# Side-chain variants of a minibinder against ribonuclease H

The starting design was an 80-residue minibinder that lay against ribonuclease H mainly through its first helix, with a smaller contribution from its second.

Target sequence: MTQRKKTARKAASPKPAKDTESTLDVVQLFTDGACSGNPGPGGWAFILKHPPSGTVREHSGGEANTTNNRMELMAVIQGLTSIKKRCVVELYADSQYVLKGLEEWMDNWKTHNWRRGKRGPKVKNIELWQQLDELRTQHELRFNWVRGHAGHPENERCDELAVQASEQYK

Starting design: MSHALRRRRNEVSELLDVLSETESPEERADVRRRIGLLLFEIAGLMPSWEEAREFAMRSHGLSAEEAERYMQEGERLARQ

Predicted starting complex, target first:
């Protein structure tokens, strides 16, 4: 009689590296903004994906008197706000304004009290940038610029949602 | 306005704001080349070169000389 029984193994588990955040969930955040004028009615949209589970969430909103750059910022703000637990966030946006602000300009703006130099004007859209500054510390952001036109279905879907949302504010 | 035209107009607006915050001469030149390419693409969507120039002036506050310079540079780059 040689029925194989499963037995508990006492093998030592490898320990994770202490200086890595490899245990954080990774989500994909796709954003776009749209505006029918400059200024004028506008909309923002995001899609949040969690690839391991296949979960997808879509949200959009709008404003009556806004600009395209404000809607691009708002899409990221709303998307990051919707993520309640610290994650690695892979951000996909086609707005260089948003991505350069997050990657390059914001630290300098903060150093100069949110002005362009000591005697300069306050940074445009300062209240939105200040919200992003707070939100970007709550997650680990990785930036992916999406080249325009086509080939990125999630960003095209965001454009459709943002345009639809803007129509509600005409 | 067509979907293709609206998207390009908005991208030019974004890049003009990028340019206003960019200090590196090399990076500024790169951003200008990209604006030029987009304005040339917009010209391909318009009935004439003159209408495309007027569109750039109204949509982005460019002078006639600035719009023409961008469009001509974009045309040159598209031929490469």
């Amino acid at each position: 009689m040689t029925q194989r029984k499963k037995t508990a193994r006492k093998a030592a588990s490898p320990k994770p590296a202490k200086d890595t955040e490899s245990t954080l969930d990774v989500v994909q955040l796709f954003t776009d903004g749209a505006c029918s004028g400059n200024p004028g009615p506008g909309g923002w949209a995001f899609i949040l994906k969690h690839p391991p589970s296949g979960t997808v969430r879509e949200h959009s909103g709008g404003e009556a008197n806004t600009t395209n750059n404000r809607m691009e910022l708002m899409a990221v703000i709303q998307g990051l706000t919707s993520i309640k637990k610290r994650c690695v966030v892979e951000l996909y946006a086609d707005s260089q304004y948003v991505l350069k602000g997050l990657e390059e300009w914001m630290d300098n703006w903060k150093t100069h009290n949110w002005r362009r130099g000591k005697r300069g004007p306050k940074v445009k859209n300062i209240e939105l940038w200040q919200q992003l500054d707070e939100l970007r510390t709550q997650h680990e952001l990785r930036f992916n610029w999406v080249r325009g036109h086509a080939g990125h279905p999630e960003n095209e879907r965001c454009d459709e949602l943002a345009v639809q949302a803007s129509e509600q504010y005409k | 306005m067509s979907h293709a035209l609206r998207r390009r107009r908005n991208e030019v607006s974004e890049l003009l704001d990028v340019l206003s915050e960019t200090e590196s001469p090399e990076e500024r030149a790169d951003v200008r080349r990209r604006i030029g390419l987009l304005l040339f693409e917009i010209a391909g969507l318009m009935p004439s070169w003159e209408e495309a120039r007027e569109f750039a002036m109204r949509s982005h506050g460019l002078s006639a000389e600035e719009a023409e310079r961008y469009m001509q540079e974009g045309e040159r780059l598209a031929r490469q």

All structures and effects on binding described here were computed, and are presumably reasonable estimates rather than measurements.

Early in helix 1, the binder's His3 and Arg9 hydrogen-bonded to target Asp159 and the Cys35 backbone, respectively, and Asn10 rested on target Asn68. Binder Glu14 lay against target Ser95, near the similarly charged Glu72, while Asp17 reached target Asn69, Tyr97 and Lys124. Binder Val18 nestled among target Gln96, Tyr97, Lys100 and Trp105, and Glu21 met target Trp105, Trp109 and Arg116. From helix 2, Glu27 paired with target Lys100 and Arg34 hydrogen-bonded to target Gln96.

## Glutamate in place of Ser20

Modelling glutamate in place of the binder's Ser20 suggested better binding to the target. The serine, on helix 1, had only grazed target Arg116, whereas glutamate lay against it and formed salt bridges with both Arg116 and Lys124. A longer, acidic side chain probably suited this basic patch, and the mutation was carried forward.

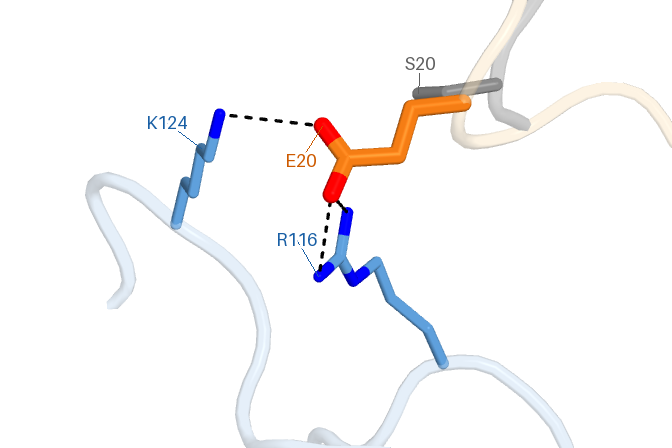
Glutamate (orange) in place of the binder's Ser20 (gray), with target Arg116 and Lys124 in blue. Here and below, any dashes link polar atoms that lie close in one sampled model; the text goes by what most predictions agree on, which may be fewer bonds.

## Glutamine in place of Arg34

Glutamine in place of Arg34, on the binder's second helix, was predicted to be neutral for binding. Both side chains hydrogen-bonded to target Gln96, so that contact apparently needed no positive charge. The running best was unchanged.

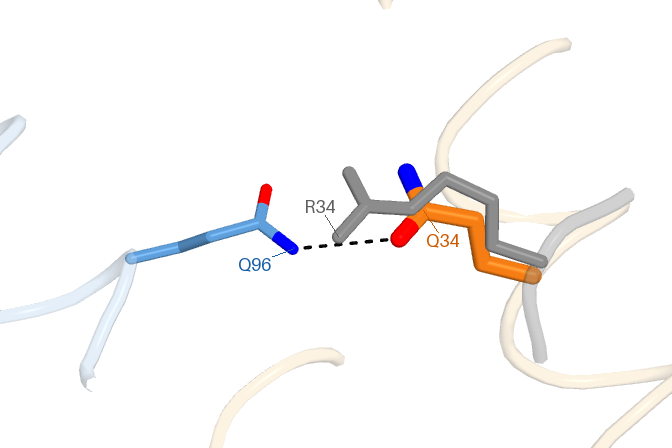
Glutamine in place of Arg34, with target Gln96.

## Leucine in place of Glu21

Carrying leucine in place of Glu21, the binder was expected to bind like the running best. The glutamate, on helix 1, had rested against target Trp105, Trp109 and Arg116, with a hydrogen bond to Trp109 and a salt bridge to Arg116. Leucine gave up those polar bonds but kept the packing and extended it to Tyr97, perhaps an even exchange. It was not retained.

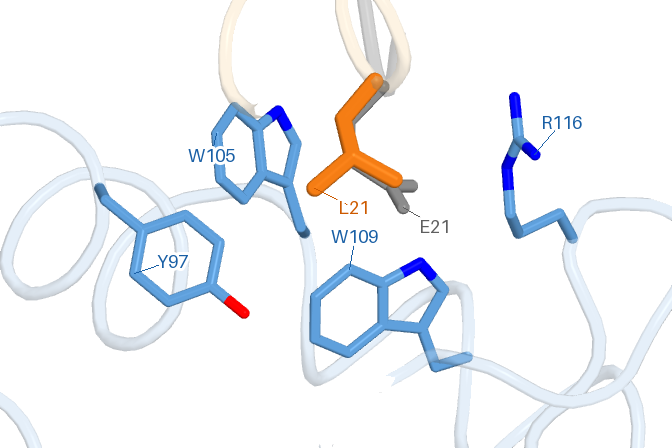
Leucine in place of Glu21, with target Tyr97, Trp105, Trp109 and Arg116.

## Glutamate in place of Met1

For glutamate in place of Met1, the computed result was tighter binding. Methionine, in the binder's N-terminal loop, had made no lasting contact, and glutamate merely brushed target Ser36. Elsewhere, binder Glu20 lost its salt bridge to target Arg116. These contacts did not explain the gain, but the variant became the running best.

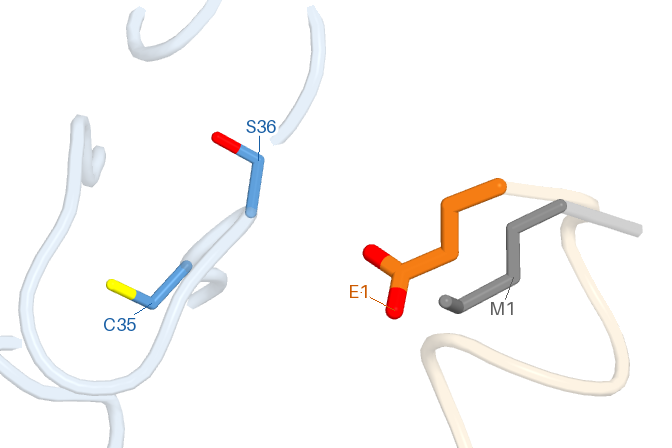
Glutamate in place of Met1, with target Cys35 and Ser36.

## Leucine in place of Glu21, with Glu1 present

The binder bearing leucine in place of Glu21 was predicted to stick to the target about as well as the new running best. Leucine again lay against target Trp105, Trp109 and Arg116 without glutamate's polar bonds. Binder Glu20 regained its salt bridge to Arg116, while Asp17 lost its own to target Lys124. These shifts may have offset one another, and Glu21 stayed.

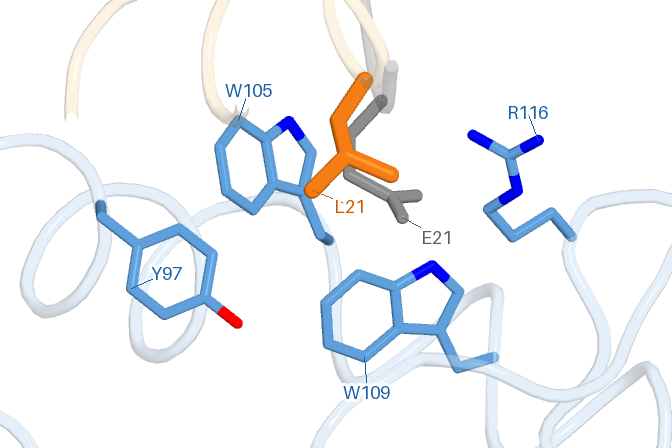
Leucine in place of Glu21, with target Tyr97, Trp105, Trp109 and Arg116.

## Lysine in place of Glu11

The prediction for lysine in place of the binder's Glu11 pointed to better binding. Glutamate at this helix 1 position had found no steady partner, whereas lysine hydrogen-bonded to the backbone of target Asp94. Salt bridges also formed from binder Arg7 to target Asp159 and from binder Glu20 to target Arg116. Reversing the charge plausibly helped the helix settle beside the target's aspartates. The mutation was kept.

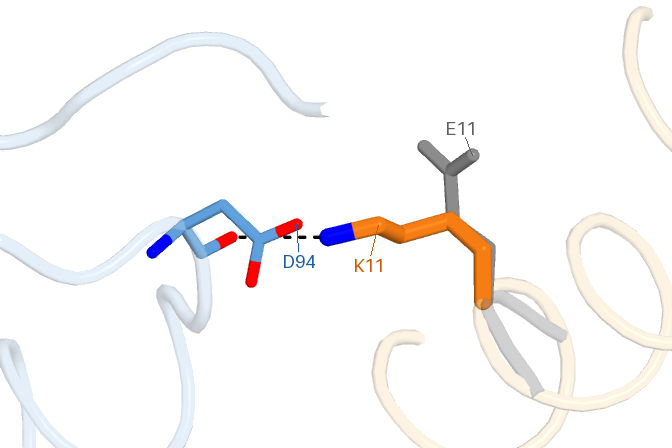
Lysine in place of Glu11, with target Asp94.

## Lysine in place of Arg32

Lysine in place of the binder's Arg32 was computed to be neutral for binding. Neither residue engaged the target consistently from this helix 2 position, and the charge was conserved, which probably left the interface undisturbed. Arginine remained.

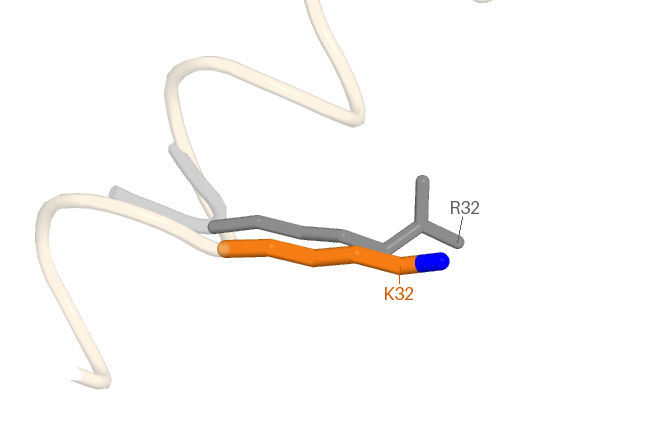
Lysine in place of Arg32, with no target residue near enough to be drawn.

## Glutamine in place of Arg7

With glutamine in place of Arg7, the binder was modelled as binding much like the running best. Glutamine preserved the packing and hydrogen bond between this helix 1 position and target His149, but lost the salt bridge to Asp159. That bridge seemed dispensable while His149 was held. The mutation was not adopted.

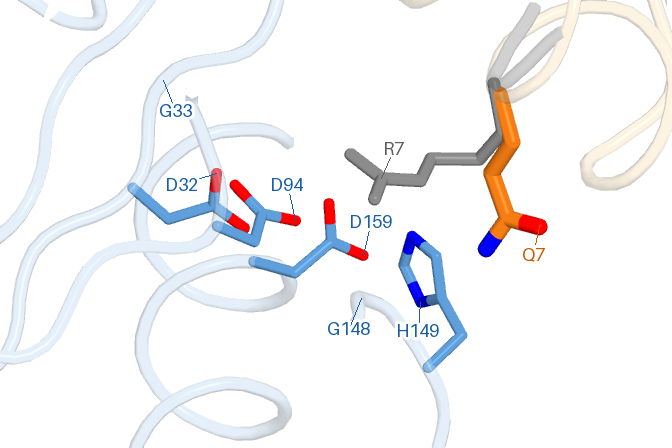
Glutamine in place of Arg7, with target residues including His149 and Asp159.

## Glutamate in place of Asp17

Weaker binding was computed for glutamate in place of the binder's Asp17. In the middle of helix 1, glutamate still hydrogen-bonded to target Asn69 and leaned on Tyr97, but the salt bridge to Lys124 disappeared. Since the charge was unchanged, the extra methylene probably misplaced the carboxylate. The same bridge had been lost without penalty in the second Leu21 variant, although there another had formed. Aspartate was retained.

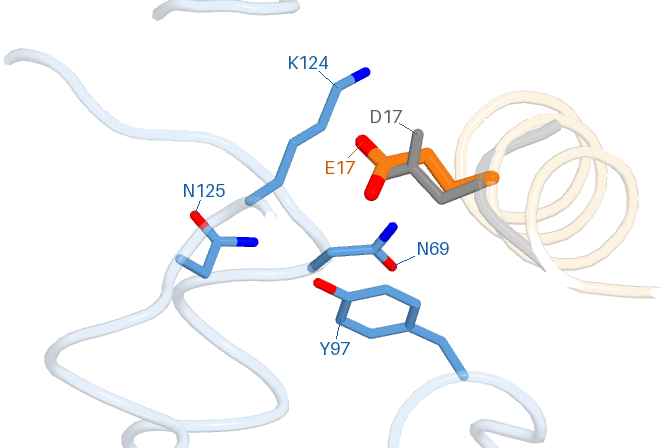
Glutamate in place of Asp17, with target Asn69, Tyr97, Lys124 and Asn125.

## Glutamine in place of Arg34, with Glu1 and Lys11 present

The binder bearing glutamine in place of Arg34 was now expected to hold the target better than the running best. The hydrogen bond to target Gln96 persisted, binder Glu14 gained packing against target Asn69, and the backbone of binder Ser59 lost a hydrogen bond to target Asn38. Because the same mutation had earlier been neutral, its benefit may have depended on the intervening mutations, perhaps through a small shift in seating. It was carried forward.

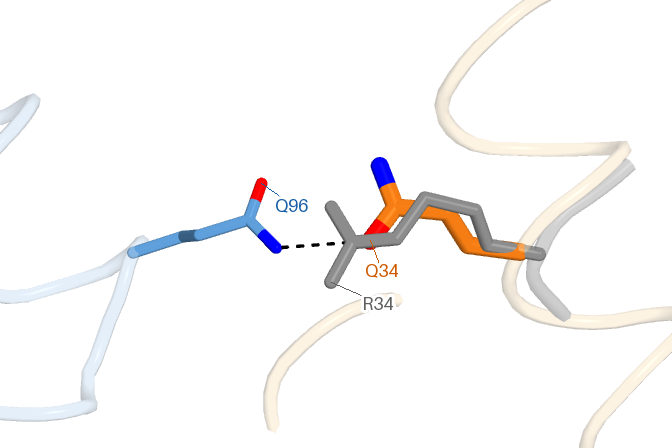
Glutamine in place of Arg34, with target Gln96.

## Tyrosine in place of Glu14

Modelling tyrosine in place of the binder's Glu14 suggested far poorer binding. Despite lying near target Glu72, this helix 1 glutamate had fitted against Asn69, Ser95 and Tyr97 and hydrogen-bonded to the backbone of Gln96 and Tyr97. The tyrosine variant could not be placed reliably on the target, so its contacts were unknown. A bulky ring may have been unable to fit the site or reproduce those bonds. The variant was set aside.

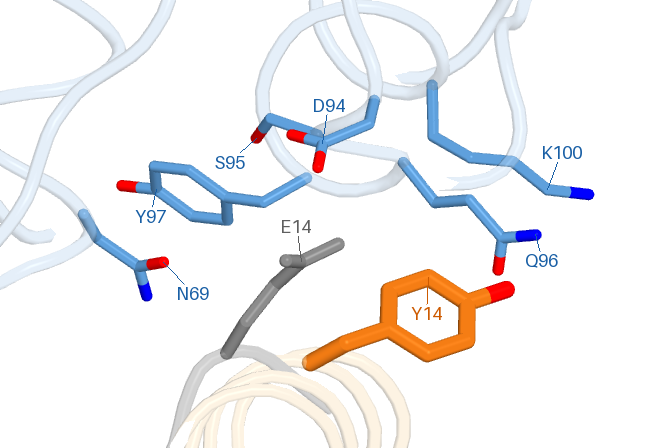
Tyrosine in place of Glu14, with target residues including Asn69, Ser95, Gln96 and Tyr97.

## Glutamate in place of Arg6

Glutamate in place of the binder's Arg6 was neutral for predicted binding. Arginine, early in helix 1, had only skimmed target Cys35 and Val163, and glutamate settled against Ser36 instead. Binder Arg9 gained packing and a backbone hydrogen bond at target Gly37, and binder Asn10 met target Asn38. The added contacts brought no evident advantage, and Arg6 stayed.

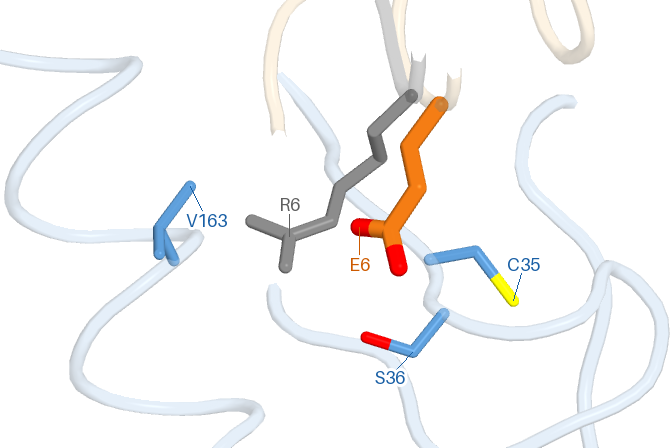
Glutamate in place of Arg6, with target Cys35, Ser36 and Val163.

## Tyrosine in place of Glu21

Carrying tyrosine in place of Glu21, the binder was predicted to bind like the running best. Tyrosine kept the packing against target Trp105, Trp109 and Arg116, reached Val123 and hydrogen-bonded to the Lys124 backbone, but forfeited glutamate's polar bonds to Trp109 and Arg116. As with leucine, covering this surface seemed to matter more than any particular bond. The running best was unchanged.

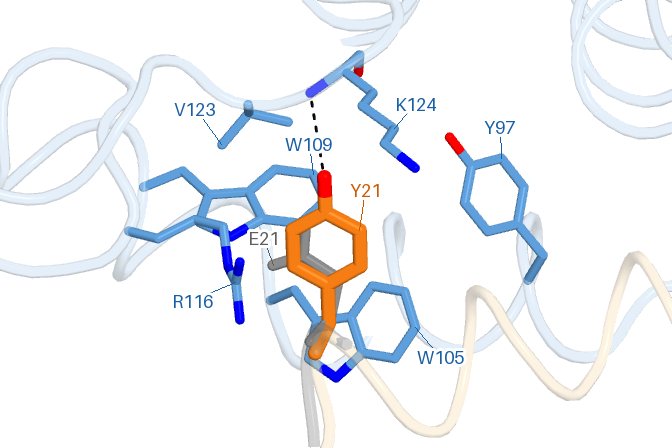
Tyrosine in place of Glu21, with target residues including Trp105, Trp109, Arg116, Val123 and Lys124.

## Lysine in place of Arg7

Computed binding was essentially unaltered by lysine in place of the binder's Arg7. Lysine let go of target His149 but kept the salt bridge to Asp159, lay against that residue and added a bridge to Asp32. Together with the glutamine variant, this suggested that either the histidine or the aspartates could serve as partners. Arginine was kept.

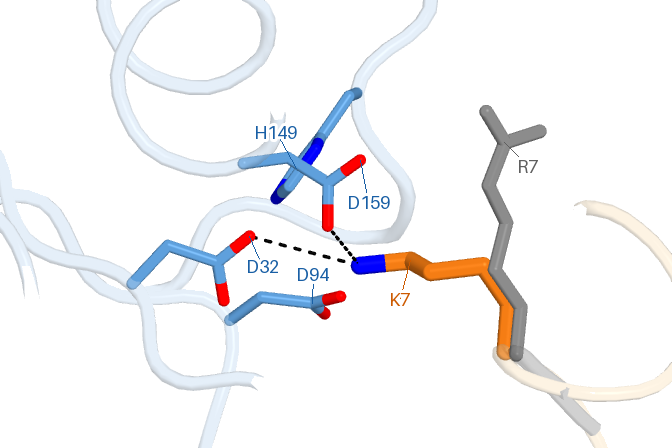
Lysine in place of Arg7, with target Asp32, Asp94, His149 and Asp159.

## Glutamate in place of Leu15

The binder bearing glutamate in place of Leu15 was predicted to stick far worse than the running best. Leucine, on helix 1, had touched target Gln96 only lightly, and glutamate made no stable contact. Binder Glu14 lost its packing against target Asn69 and its bond to the Tyr97 backbone, and binder Gln34 lost its bond to Gln96, although the binder's Ser59 backbone regained target Asn38. Leucine may have braced the neighbouring side chains or helices in a way that a charged residue could not. It remained in place.

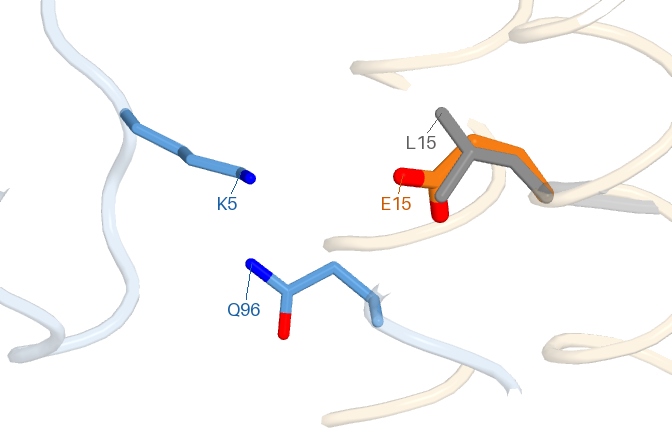
Glutamate in place of Leu15, with target Lys5 and Gln96.

## Histidine in place of Glu14

The prediction for histidine in place of the binder's Glu14 indicated far poorer binding. Histidine hydrogen-bonded to target Asn68 and Glu72 and lay against Glu72 and Ser95, but lost the backbone bonds to Gln96 and Tyr97. Binder Asn10 and Lys11 also lost their bonds to the backbones of target Cys35 and Asp94. New contacts from binder Ser13 and Asp17 to target Asn69, and from Glu20 to target Lys124, did not compensate. Glutamate's hold on the backbone probably outweighed any repulsion from Glu72, and histidine was not adopted.

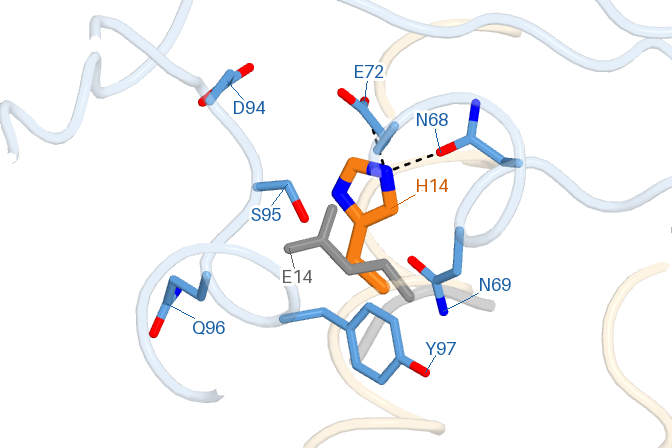
Histidine in place of Glu14, with target residues including Asn68, Glu72, Ser95, Gln96 and Tyr97.

## The final design and the target's preferences

The best design overall carried glutamate in place of Met1, lysine in place of Glu11, glutamate in place of Ser20 and glutamine in place of Arg34. It was predicted to bind far better than the starting design, and its interface was modelled with confidence.

Final design: ESHALRRRRNKVSELLDVLEETESPEERADVRRQIGLLLFEIAGLMPSWEEAREFAMRSHGLSAEEAERYMQEGERLARQ

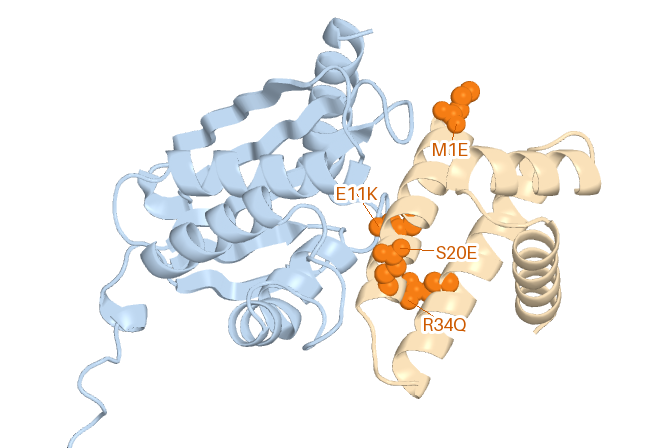
The final complex, with the target in pale blue, the binder in pale orange and the side chains that differ from the start as orange spheres.

The predictions favored an interface carried by helix 1. At its centre, they preferred glutamate at binder position 14, bonded to the backbone of target Gln96 and Tyr97, and the short aspartate at 17, reaching target Asn69 and Lys124. Leucine at 15 appeared to support this arrangement. Binder Arg9, Asn10 and Val18 also contacted the target but were never varied.

On either side, the predictions favored complementary charge: lysine at binder position 11, near target Asp94, and glutamate at 20, facing target Arg116 and Lys124. Glutamate at 1 helped for unclear reasons, and glutamine at 34 helped only in the later background. Position 21 accepted glutamate, leucine or tyrosine against the target's tryptophans, position 7 accepted long polar or basic side chains, and the mutations at 6 and 32 made little difference. The changes to avoid, according to the predictions, were an aromatic ring at 14, an acidic residue at 15 and, less severely, a longer acid at 17.